Recognition of an NlpC/P60 domain by a helical minibinder

An arginine stands at one end of the binding site on the target, an NlpC/P60 domain-containing protein from Arcobacteraceae. It offers a partner both a charged tip for pairing and a long stem for packing.

Target sequence: MISRFIGIPFVSKGRTFRGCDCYGLVKLYYKEVLNIEIPETVITAEQPRRTFANYLNEISKNWTSTVPSKNAVVAMAVNAEHPTLITHFAVMIDDKRFIDTRENMSSYLTSINDEKIKNQIKGFYKWQH

Starting binder, 74 residues: FKEVLEELLKTAENAKTPDEAIDKGLQFIHVAIEEHFKTGAYTQADLSKLVEIAIAGADDAEILIAKLREFLGQ

This is the structural model for those sequences.
Amino acid sequence: MISRFIGIPFVSKGRTFRGCDCYGLVKLYYKEVLNIEIPETVITAEQPRRTFANYLNEISKNWTSTVPSKNAVVAMAVNAEHPTLITHFAVMIDDKRFIDTRENMSSYLTSINDEKIKNQIKGFYKWQH
Amino acid sequence: FKEVLEELLKTAENAKTPDEAIDKGLQFIHVAIEEHFKTGAYTQADLSKLVEIAIAGADDAEILIAKLREFLGQ
């Protein structure tokens, strides 16, 4: 089951197992694992403020803050020009590990304790509906 | 906790560029929503107002700061 989400090529605005971006990976996981259609919105590296505003809108309406746990969305700050803006998302598969994807990579499994990534993690959110 | 929000607003008001002011103002909104998750500090109407401020003010530092000042003074 989880192996379906590993090795997916990164495609900007992609929403399929043949190619997805960070939000596309979260949408695929939620649809396939949880049978939940999370709302489509603009999540893009090119528009960090628009992405952040859309993130704020989502967490105020559809999500609640949680601890690292299975199915939680990982919220990350990854833009050095905007270090306080949340613009990147991934999804937990258990209490320690999440699936992630980055430009020029295929999707991969990593840990919340990975030294390269842990300082980018700013919060965890659970779908509240 | 209100002191943290007051300091963020002051930082945004004193920012040297409009871009820095906007990012600090958006940070204010994120911090306020996170506090609500911890303590229930705000109503759903307050959260909706904060999101509206983030959307409307993301490209205009003066509008963003003015709206945040109004929010905090309530």

All structures and outcomes here come from computation, not measurement.

The binder's second helix surrounds that arginine, Arg49, with Asp19, Ile22, Asp23 and Leu26. It continues past the target's Phe52, Tyr55, Leu56 and Ile59 to strands bearing Thr64, Ser65 and Tyr125. The binder's third helix makes lighter contact.

Trial 1. E34K reverses the charge of the binder's Glu34, in helix 2, which hydrogen-bonds to target Tyr125. The predicted association is on par with the running best, so the starting design stays. Lys34 bonds instead to the backbone of target Lys122, and one bond may compensate for the other.

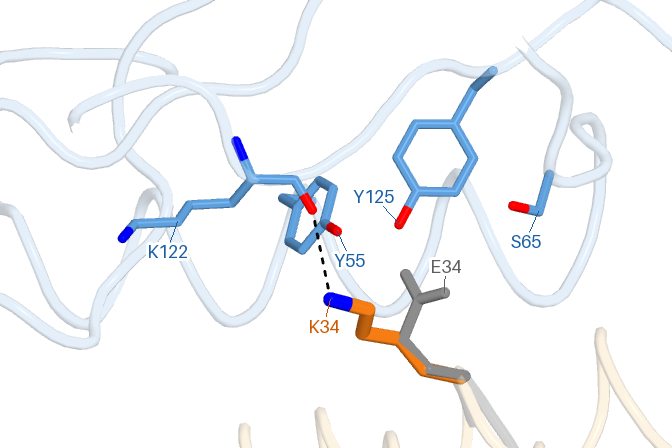
E34K near target Lys122 and Tyr125, with the old side chain gray, the new one orange and target residues blue. Throughout, dashed lines are the polar contacts of just the one model drawn; only those that persist from model to model count as bonds in the text.

Trial 2. L26I alters the binder's Leu26, which rests against target Arg49, Phe52 and Leu85. Predicted binding moves sharply downward. No reliable bound arrangement emerges. Isoleucine has the same volume but branches nearer the backbone, which suggests that shape matters here.

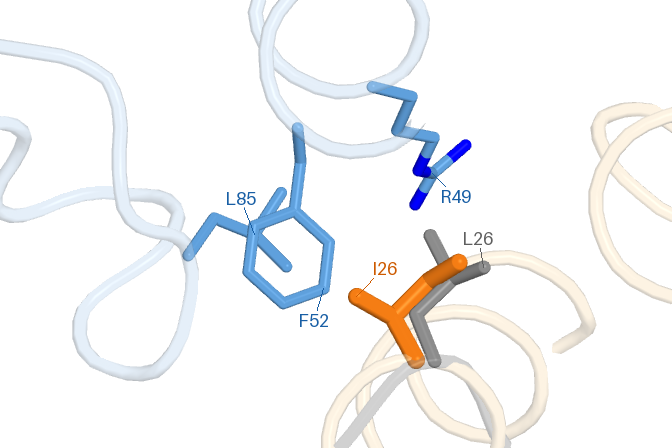
L26I laid onto the earlier design's pose, with target Arg49, Phe52 and Leu85.

Trial 3. L26F enlarges the same leucine, while L47V shortens the binder's Leu47, which meets target Ser60 from helix 3. With both mutations, the binder is expected to bind far worse. Its placement becomes uncertain, and neither change can be blamed alone.

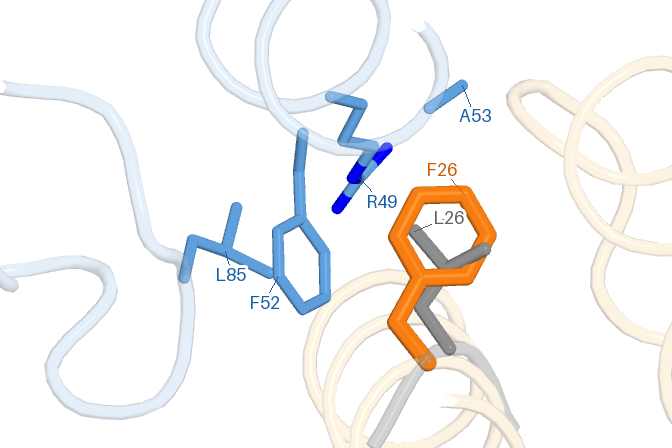
L26F beside target Arg49, Phe52, Ala53 and Leu85.

Trial 4. L26Y puts a phenol ring where the binder's Leu26 meets target Arg49, Phe52 and Leu85. This makes modelled binding far weaker. Again no dependable complex results; the rigid ring and its hydroxyl may be hard to house in this largely nonpolar space.

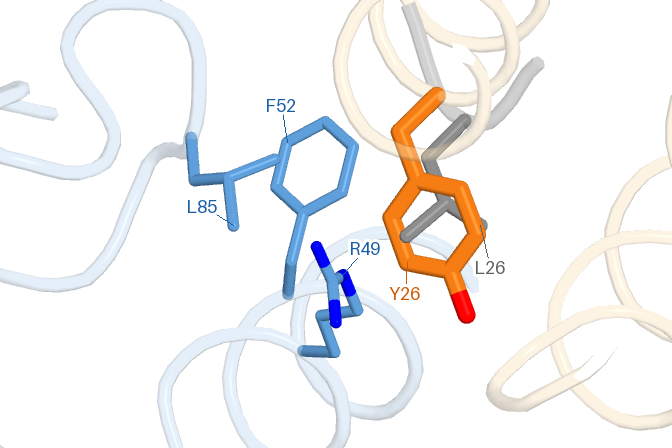
L26Y among target Arg49, Phe52 and Leu85.

Trial 5. L47F enlarges the binder's Leu47, which lies against target Ser60. The predicted interaction is severely undermined. Crowding is a possible cause, but there is no trustworthy bound structure to confirm it.

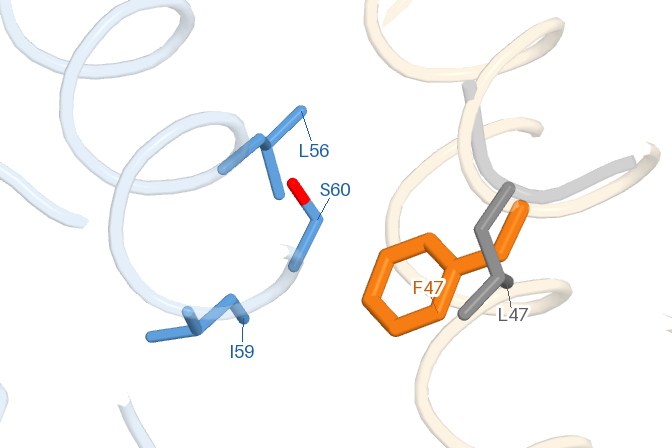
L47F near target Leu56, Ile59 and Ser60.

Trial 6. H30K replaces the binder's His30, which nestles among target Phe52, Tyr55, Leu56 and Ile86 and hydrogen-bonds to Tyr55. Q44K changes a helix 3 glutamine that grazes target Ser60. The predicted association is strongly disfavored relative to the running best. Lys30 keeps the packing but loses the bond, Lys44 has no lasting partner, and binder Glu34 and Phe37 lose hold of target Tyr125. Removing the histidine is a plausible cause, though not an isolated one.

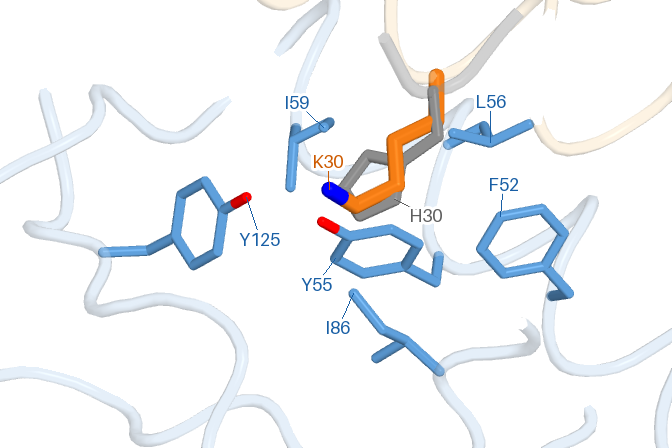
H30K among target Phe52, Tyr55, Leu56 and Ile86.

Trial 7. F37W expands the binder's Phe37, which reaches from helix 2 to target Ile59, Thr64, Ser65 and Tyr125. Computed binding falls steeply. Trp37 hydrogen-bonds to the backbone of Ile59 but gives up the packing, suggesting that the double ring is too large to settle here.

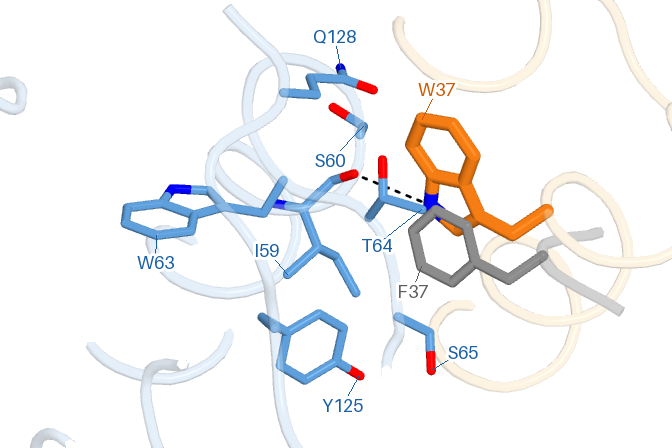
F37W near target Ile59, Thr64, Ser65 and Tyr125.

Trial 8. I55V trims a binder residue in helix 3 that skims target Ala53, and A58S adds a hydroxyl to a loop residue at the fringe of target Arg49. With both, the binder is predicted to bind about equally well, and neither is kept. The contacts remain marginal, which probably explains the tolerance.

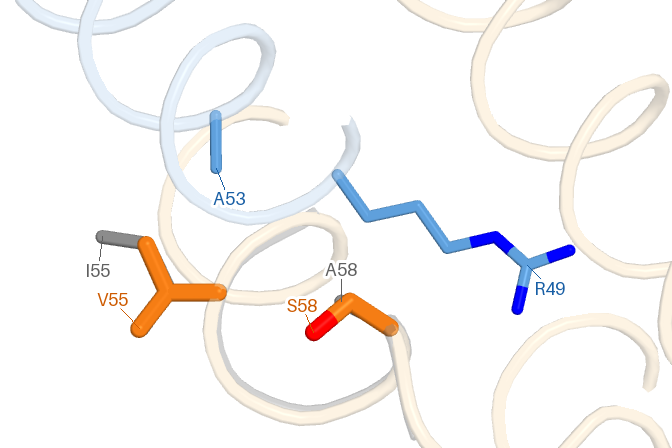
I55V and A58S with target Arg49 and Ala53.

Trial 9. D23E lengthens the binder's Asp23, which forms a salt bridge with target Arg49 and a hydrogen bond with target His82. This makes predicted binding worse. Glu23 keeps the hydrogen bond and leans on target His82 and Leu85, but the bridge disappears. Arg49 also loses its packing and backbone bond with binder Asp19, while gaining a backbone bond with binder Ala58. The longer side chain seems to misplace the charge.

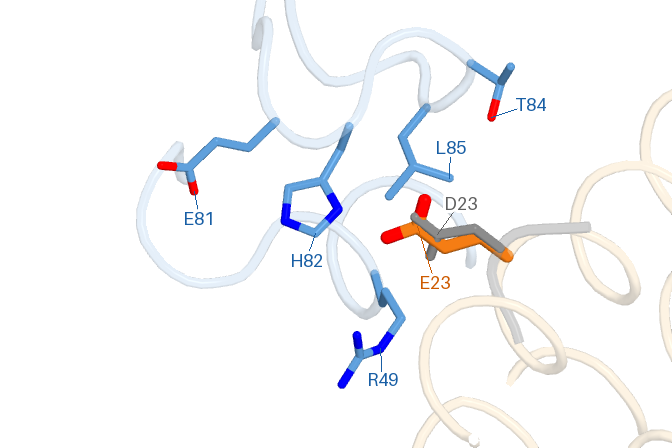
D23E near target Arg49, His82 and Leu85.

Trial 10. Q27E turns the binder's Gln27, which touches target Thr84 from helix 2, into an acid. The modelled interaction is reinforced, and this becomes the running best. Glu27 still touches Thr84. Binder Ile55 now engages target Arg50 and Ala53, and binder Ala58 meets Arg50, although some contacts with target Arg49, Leu85 and Tyr125 lapse. Negative charge may suit this arginine-bearing site, but the local contact does not explain the gain.

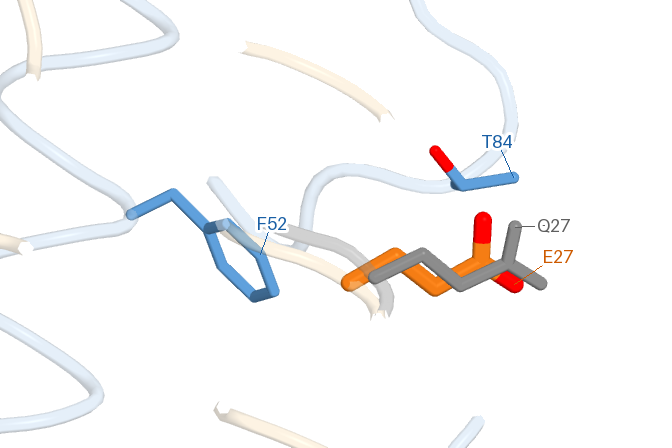
Q27E with target Phe52 and Thr84.

Trial 11. A54P replaces the binder's Ala54, in helix 3, which brushes target Ala53 and Leu56. The computed association is far less favorable than that of the running best. Pro54 makes no persistent contact, and binder Ile55 and Ala58 release target Arg50, despite gains along helix 2. Proline lacks a backbone amide hydrogen and probably distorts helix 3.

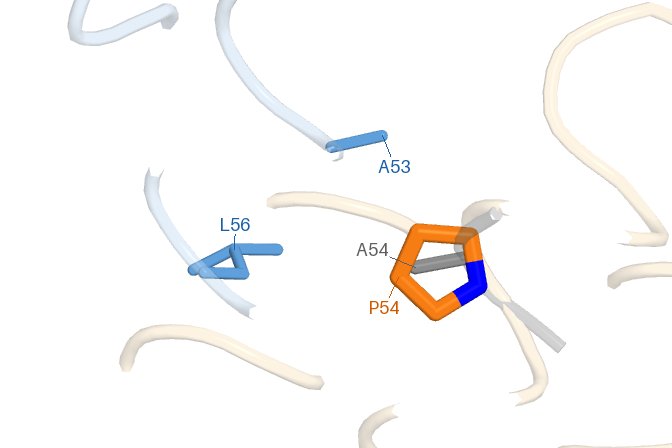
A54P beside target Ala53 and Leu56.

Trial 12. L26F and E34M change the binder's Leu26, now against target Arg49 and Phe52, and its Glu34, bonded to target Tyr125. Predicted binding moves downward. Phe26 keeps both partners, Met34 trades the hydrogen bond for packing, and the contacts of binder Ile55 and Ala58 are lost. The ring may displace helix 3, but the two effects cannot be separated.

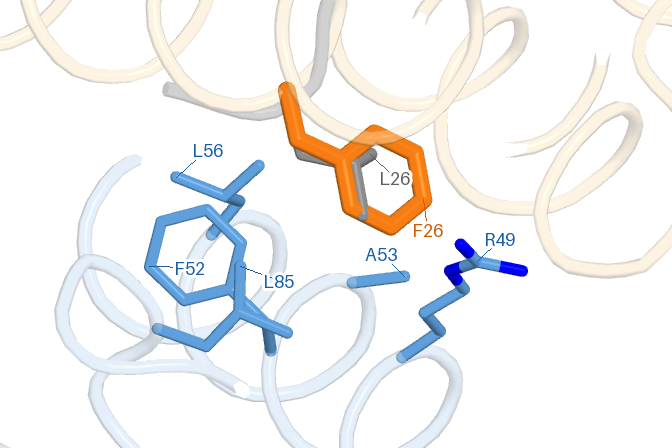
L26F among target Arg49, Phe52, Leu56 and Leu85.

Trial 13. E27Q restores the binder's glutamine beside target Thr84, and H30R replaces its histidine bonded to target Tyr55. With both, the binder is expected to bind far worse. Gln27 still meets Thr84. Arg30 lies against target Phe52 and Ile86 but loses Tyr55 and Leu56, and binder Ile55 and Ala58 disengage. The reversal undoes an earlier gain, and losing the histidine probably adds to the cost.

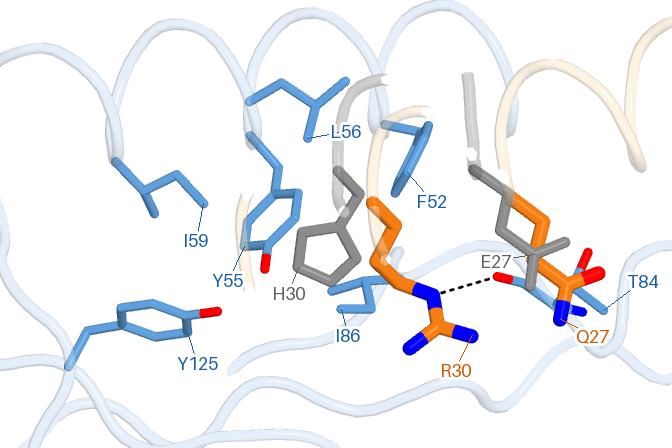
H30R and E27Q near target Phe52, Tyr55, Thr84 and Ile86.

Trial 14. Q44I makes the binder's Gln44, just within reach of target Ser60, nonpolar. It makes essentially no difference to predicted binding and is not kept. Ile44 finds no regular partner, consistent with a peripheral position, and added packing elsewhere brings no clear benefit.

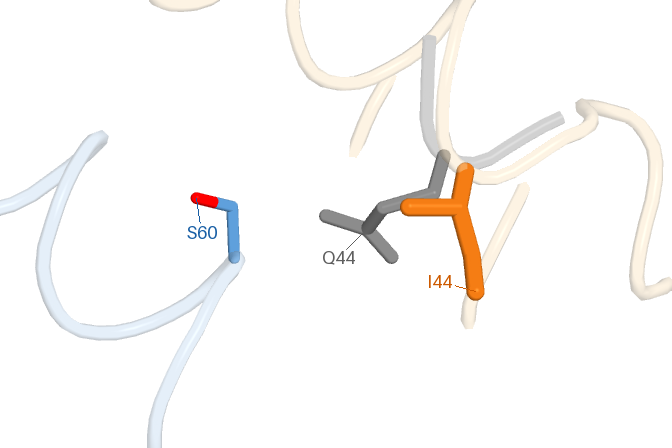
Q44I beside target Ser60.

Trial 15. F37H places a smaller, polar ring where the binder's Phe37 now touches target Ile59, Thr64 and Ser65. The predicted interaction is strengthened, and F37H joins Q27E in the running best. His37 retains that packing, reaches target Tyr125, and hydrogen-bonds to the Ser65 side chain and the target backbone at Ile59, Trp63 and Ser65. Histidine appears to satisfy polar groups that phenylalanine cannot, without tryptophan's bulk.

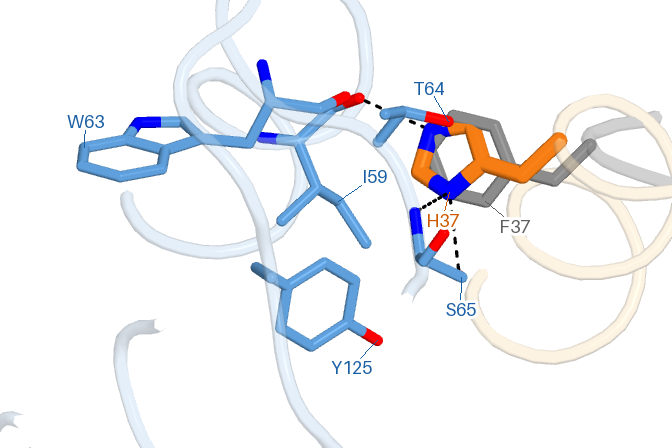
F37H among target Ile59, Trp63, Thr64, Ser65 and Tyr125.

Trial 16. I22V shortens the binder's Ile22, which rests on target Arg49, and V31K charges a helix 2 position with no stable target contact. The predicted association is favored over the running best, and both are kept. Val22 still meets Arg49, and Lys31 remains unpartnered. Among other shifts, binder Leu26 reaches target Leu56 and binder Ile55 regains its backbone bond to target Arg50, while binder Asp23 loses target His82 and Leu85. The helices may settle differently, but neither mutation can be credited alone.

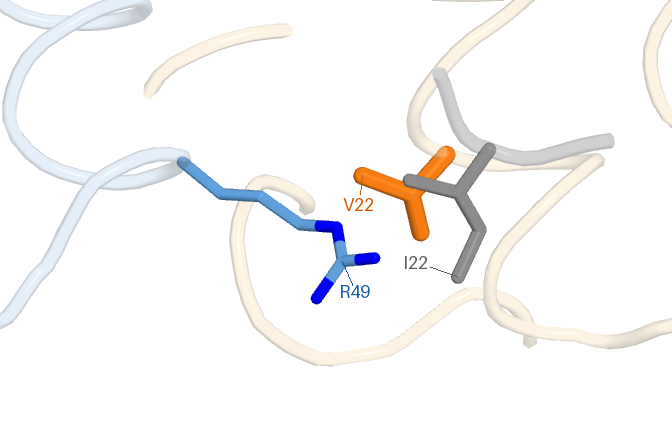
I22V beside target Arg49.

The best design overall carries I22V, Q27E, V31K and F37H. It is predicted to bind far better than the starting design, with a confidently modelled interface.

Final sequence: FKEVLEELLKTAENAKTPDEAVDKGLEFIHKAIEEHHKTGAYTQADLSKLVEIAIAGADDAEILIAKLREFLGQ

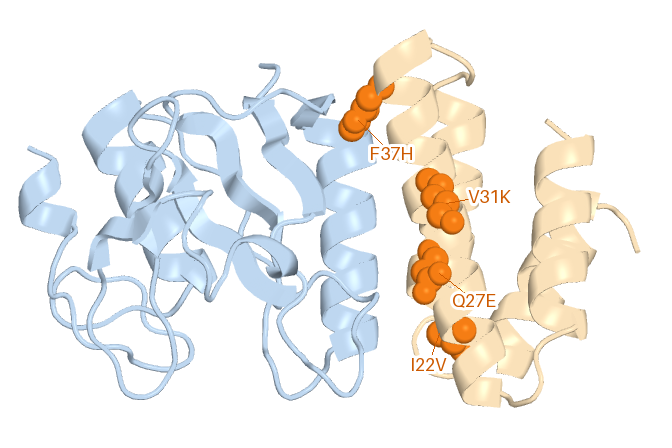
The final complex, with the target pale blue, the binder pale orange and side chains that differ from the start as orange spheres.

The predictions favor a binder whose second helix carries the interface. Target Arg49 calls for acids at binder positions 19 and 23, with aspartate preferred at 23, and for aliphatic packing from positions 22 and 26, with leucine preferred at 26. Binder Ile29 and Ile33 cover target Leu56, and binder His30 combines packing with a bond to target Tyr55. Glutamate is favored over glutamine at binder position 27, and position 37 suits a compact ring that can hydrogen-bond to the target's backbone. In support, binder Ile55, Ala58 and Asp59 engage target Arg50, the last through a salt bridge.

The predictions tolerate lysine at binder position 34 and isoleucine at 44. They argue against isoleucine or tyrosine at 26, tryptophan at 37, phenylalanine at 47 and proline at 54. Phenylalanine at 26 and long basic side chains at 30 also look unfavorable, although that evidence comes only from paired mutations.